Q: The target is an AraC family transcriptional regulator from Enterobacteriaceae.

Target sequence: MNEACSVIFVHSPFVVLFEGKVLSLESGSALLVRGGAGPLLPFSECFRRISLSESTISRYLLRSGVKQDVVLVRKMPRYLCMSFPRPELMGILIDYLYEEKIHTDNLAEMLSFSCLAFFSSDKMFSSFMTACISTISGRLGALFHTDIAANWTLRDVSSRLCMSESLLKKRLKEEGTCFSELLLTERMRMAAMLLHQYSCAINRIAVQCGYNNTSYFISVFRRYFGVTPEGYRMAAFSEMSSGSAQE

Starting binder: SIVDKLKDEQLRFFSKFFMDEIDMAISNGDKEDAMQNIRMMMKLLRKYDDKEDAELVEEILELLDKKLKELQ

A: All structures and binding outcomes here are computed predictions, with nothing measured experimentally.

Q: What does M40->K, in the binder's second helix, do?

A: It is predicted to weaken binding, so the starting design remains the incumbent. Methionine lies against the target's Y96, L107 and L111, whereas the lysine variant cannot be placed reliably. This hydrophobic patch probably tolerates a charge poorly.

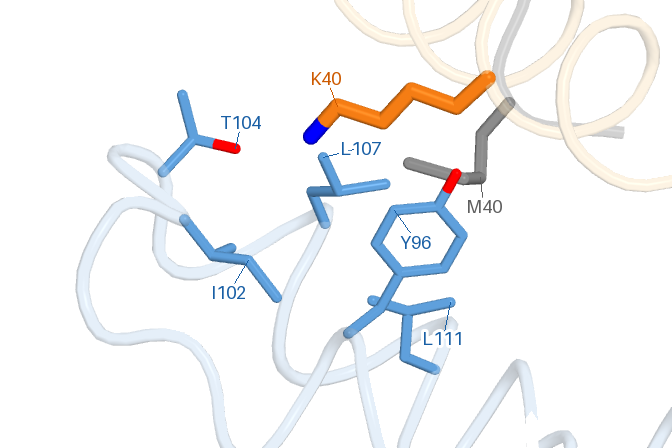
M40->K is overlaid on the earlier pose near target Y96, L107 and L111, with the old side chain gray, the new one orange and target residues blue. The close-ups each come from a single predicted structure, whose polar contacts are dashed; the description keeps to bonds found in a majority of the models.

Q: And F18->L, in the first helix?

A: Predicted binding is about the same, and F18 stays. Both side chains meet target M110. The binder shifts, bringing its M41 against target L93 but parting its M40 from target L111, among other differences, so gains and losses may cancel.

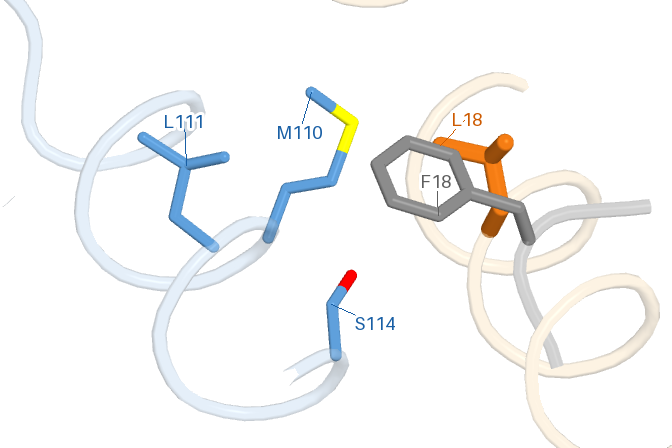
F18->L is shown with target M110, L111 and S114.

Q: What about D50->A, in the loop after the second helix?

A: This change is predicted to strengthen binding and is carried forward. Aspartate forms a salt bridge with target R86, which alanine only grazes. In exchange, binder Y48 gains a hydrogen bond to R86 and binder Q36 reaches target L107, although binder K51 now brings its positive charge near R86. The loop may settle more favorably without the aspartate, outweighing the lost bridge.

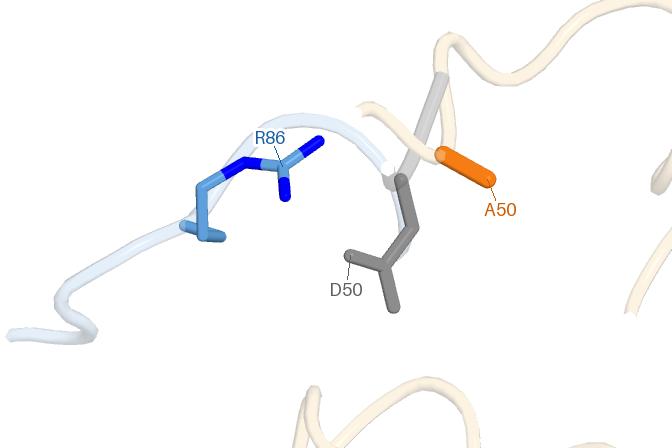
D50->A appears beside target R86.

Q: How does L44->V, in the second helix, fare?

A: It is predicted to strengthen binding greatly, giving a new incumbent. In the preceding design, leucine contacts only target L93, while valine meets I92, L93 and Y96. Binder Q36 and K43 lose their contacts with target L107 and Y96, respectively. The shorter, beta-branched side chain may fit this hydrophobic surface more snugly. Leucine reaches the same residues in the starting design, though, so contacts alone do not explain the size of the gain.

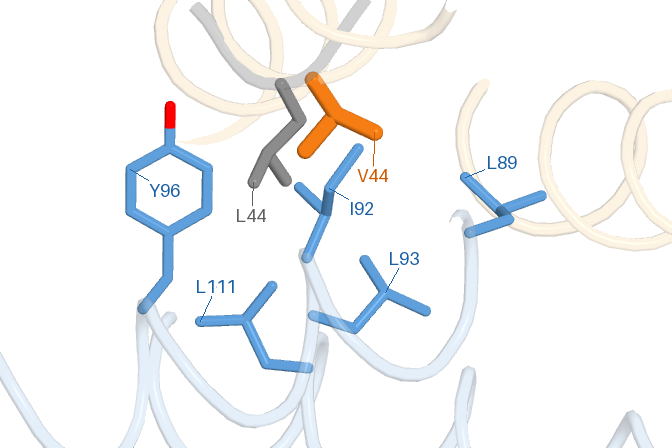
L44->V is shown among target I92, L93 and Y96.

Q: What happens with K51->G, in the loop?

A: Binding is predicted to hold level, so lysine is retained. Glycine removes a positive charge near target R86, but also most of the contact with it, and binder Y48 stops resting against that arginine. Relief from repulsion may be offset by lost packing.

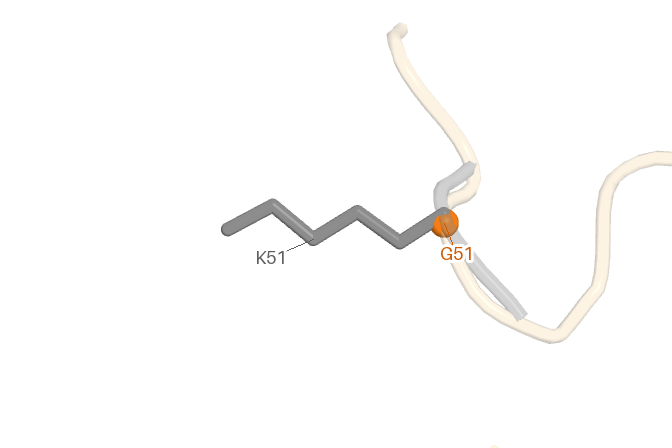
K51->G is shown with the old binder overlaid on the new pose and no target residue close enough to draw.

Q: Back in the first helix, what of F18->M?

A: That round leaves predicted binding essentially unchanged, and the incumbent stands. Phenylalanine rests against target M110, while methionine only brushes M110 and S114. Together with the leucine result, this suggests that an aromatic ring is not essential here.

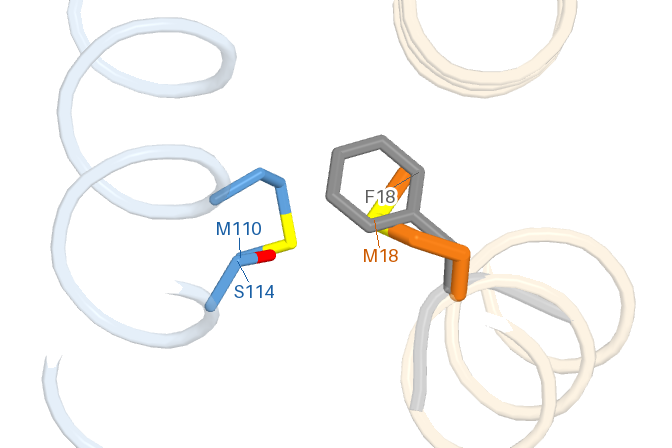
F18->M is overlaid near target M110 and S114.

Q: And its neighbor, F17->I?

A: Isoleucine is predicted to strengthen binding and joins the incumbent. It keeps phenylalanine's contact with target F113 but gives up target M110, as does binder N37. Meanwhile, binder F13 and F14 gain contact with target F118, and binder F18 with target L107. A smaller hydrophobic side chain may let the rest of the helix seat more closely.

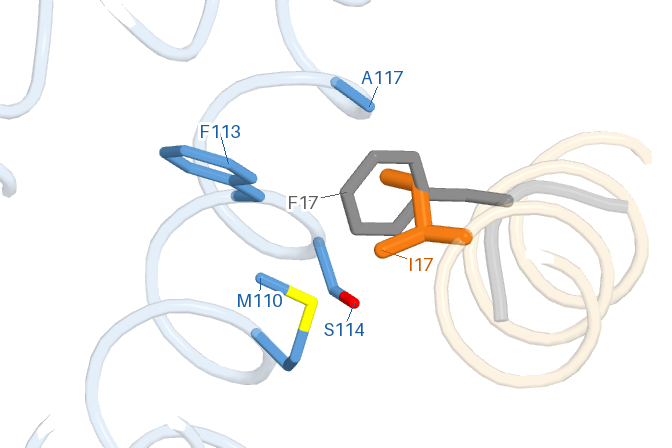
F17->I appears with target M110, F113, S114 and A117.

Q: What does D33->N, early in the second helix, do?

A: It makes no clear difference to predicted binding and is not kept. Aspartate lies against target N106, and the similarly sized asparagine makes only glancing contact. The negative charge seems to matter little there.

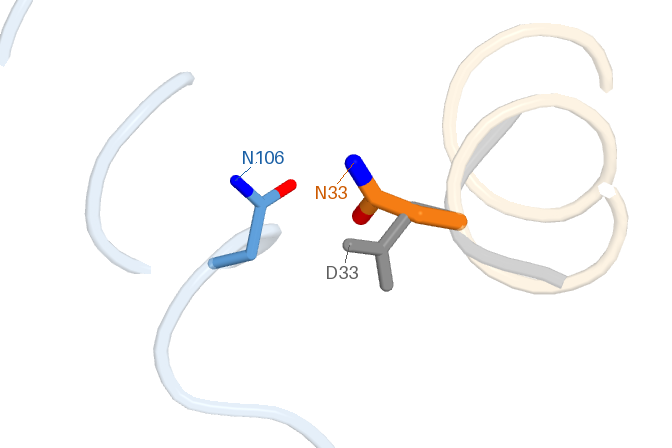
D33->N is overlaid beside target N106.

Q: How about F14->I, in the first helix?

A: This one is predicted to weaken binding, so F14 stays. Isoleucine retains the ring's contacts with target L93, S114 and F118, and even adds L89. However, binder F13 loses target F118, and binder F18 loses target L107 and L111. The large ring may hold the helix where its neighbors can pack well.

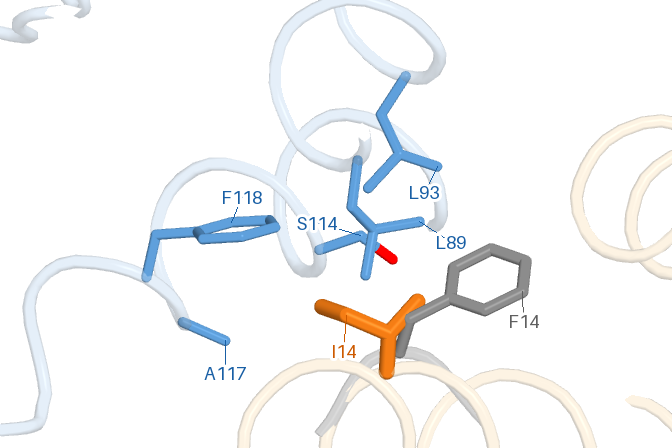
F14->I is shown among target L89, L93, S114 and F118.

Q: What comes of A50->G, in the loop?

A: Predicted binding holds steady, and alanine remains. Its faint contact with target R86 disappears with glycine. That suggests the earlier gain comes from removing aspartate rather than from adding alanine's methyl group.

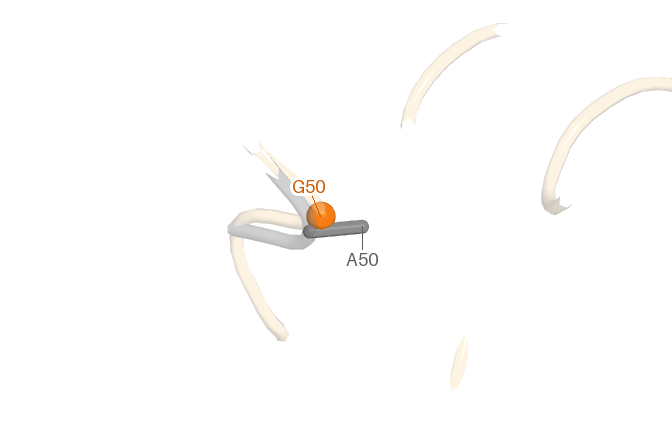
A50->G is shown with no target residue close enough to draw.

Q: And Y48->W, in the same loop?

A: The two are predicted to bind about equally, so tyrosine is kept. Tryptophan still lies against target R86, E88 and L89, but lacks tyrosine's contact with I92 and its hydrogen bond to R86. Binder D8 also loses a salt bridge to that arginine. The contacts do not explain why these losses cost so little.

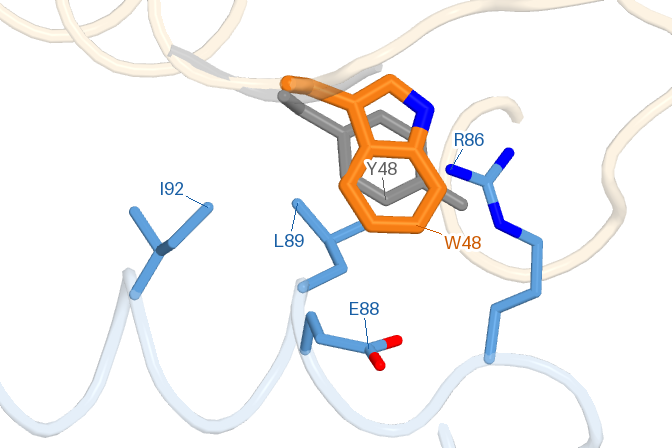
Y48->W is overlaid near target R86, E88, L89 and I92.

Q: What about K51->Q?

A: Binding is expected to stay much the same, and the incumbent is unchanged. Glutamine preserves lysine's contact with target R86 while removing the like charge, so that repulsion is probably minor.

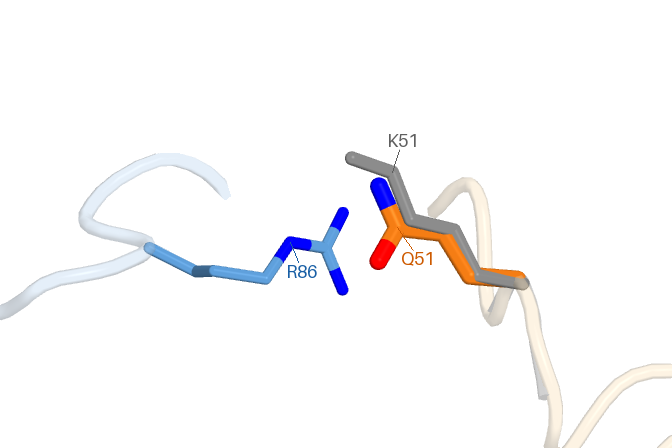
K51->Q is overlaid beside target R86.

Q: How does Y48->L compare?

A: It is predicted neither to strengthen nor to weaken binding appreciably, and Y48 stays. Leucine keeps target L89 and I92 but gives up R86 and E88, while binder F14 loses target S114. Tyrosine, tryptophan and leucine all touch target L89, so hydrophobic cover there may matter more than the hydrogen bond.

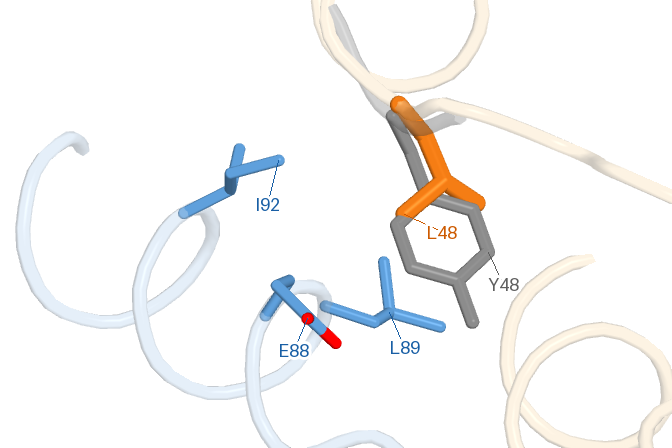
Y48->L is overlaid near target E88, L89 and I92.

Q: What does K51->G do now that the binder carries I17?

A: The prediction is again for similar binding, and lysine stays. Glycine sheds both the charge and most of the contact with target R86. As with glutamine, the inference is that this side chain contributes little overall.

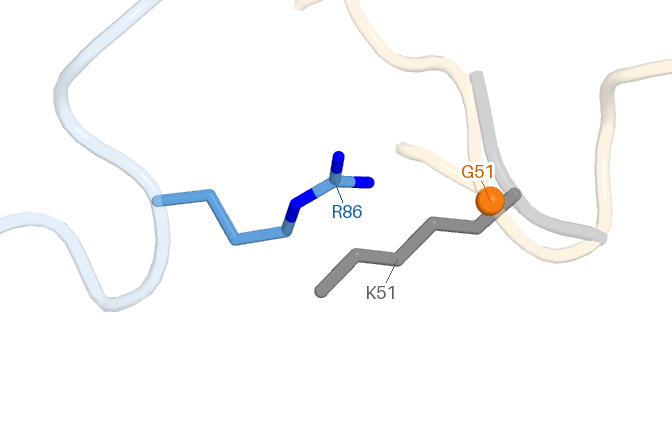
K51->G appears beside target R86.

Q: And N37->A, in the second helix?

A: Predicted binding is about even, so the change is not adopted. Asparagine's hydrogen bond to target N106 gives way to an alanine contact with target M110, and binder E21 and D33 also lose their hold on N106. The new nonpolar contact may compensate for the polar ones.

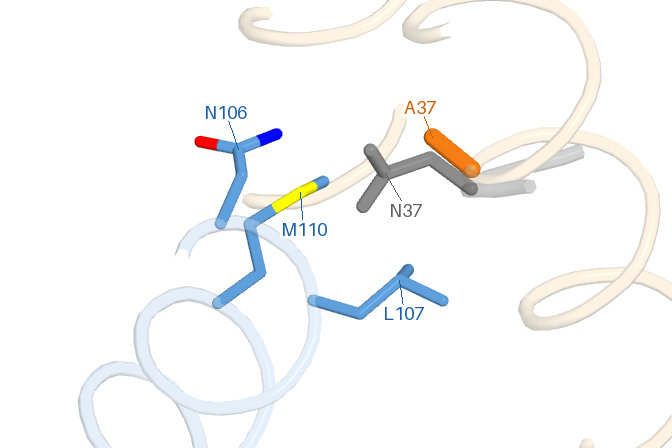
N37->A is shown with target N106, L107 and M110.

Q: Which design is best overall?

A: The one carrying F17->I + L44->V + D50->A. Together these changes are predicted to strengthen binding greatly over the start, and the interface is modelled with confidence.

Final binder: SIVDKLKDEQLRFFSKIFMDEIDMAISNGDKEDAMQNIRMMMKVLRKYDAKEDAELVEEILELLDKKLKELQ

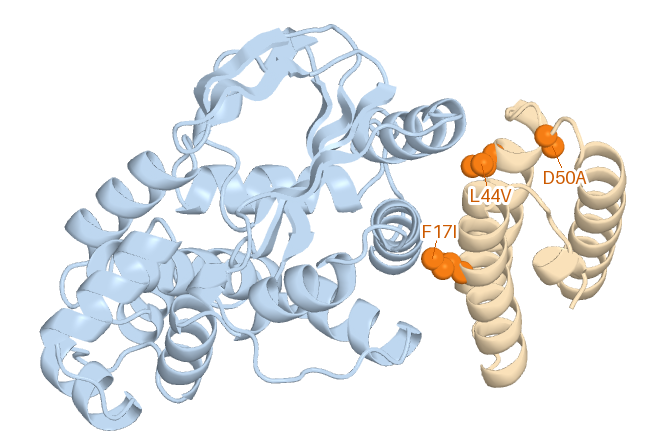
The whole final complex shows the target in pale blue and the binder in pale orange, with side chains that differ from the start as orange spheres.

Q: What does this target want from a binder?

A: The predictions favor two helices presenting well-fitted hydrophobic side chains to the target's L89, I92, L93, Y96, L107, M110, L111, F113 and F118. On the binder, they prefer phenylalanine at 14, isoleucine at 17, methionine at 40 and, above all, compact valine at 44. Size has to be judged by site, since the same phenylalanine-to-isoleucine change helps at 17 and hurts at 14. Positions 18 and 48 accept several bulky, largely nonpolar residues.

Around that core, the predictions favor alanine or glycine at binder position 50 and tolerate the changes tried at 33, 37 and 51. They argue against lysine at 40, isoleucine at 14, the bulkier residues tried at 17 and 44, and aspartate at 50, despite its salt bridge.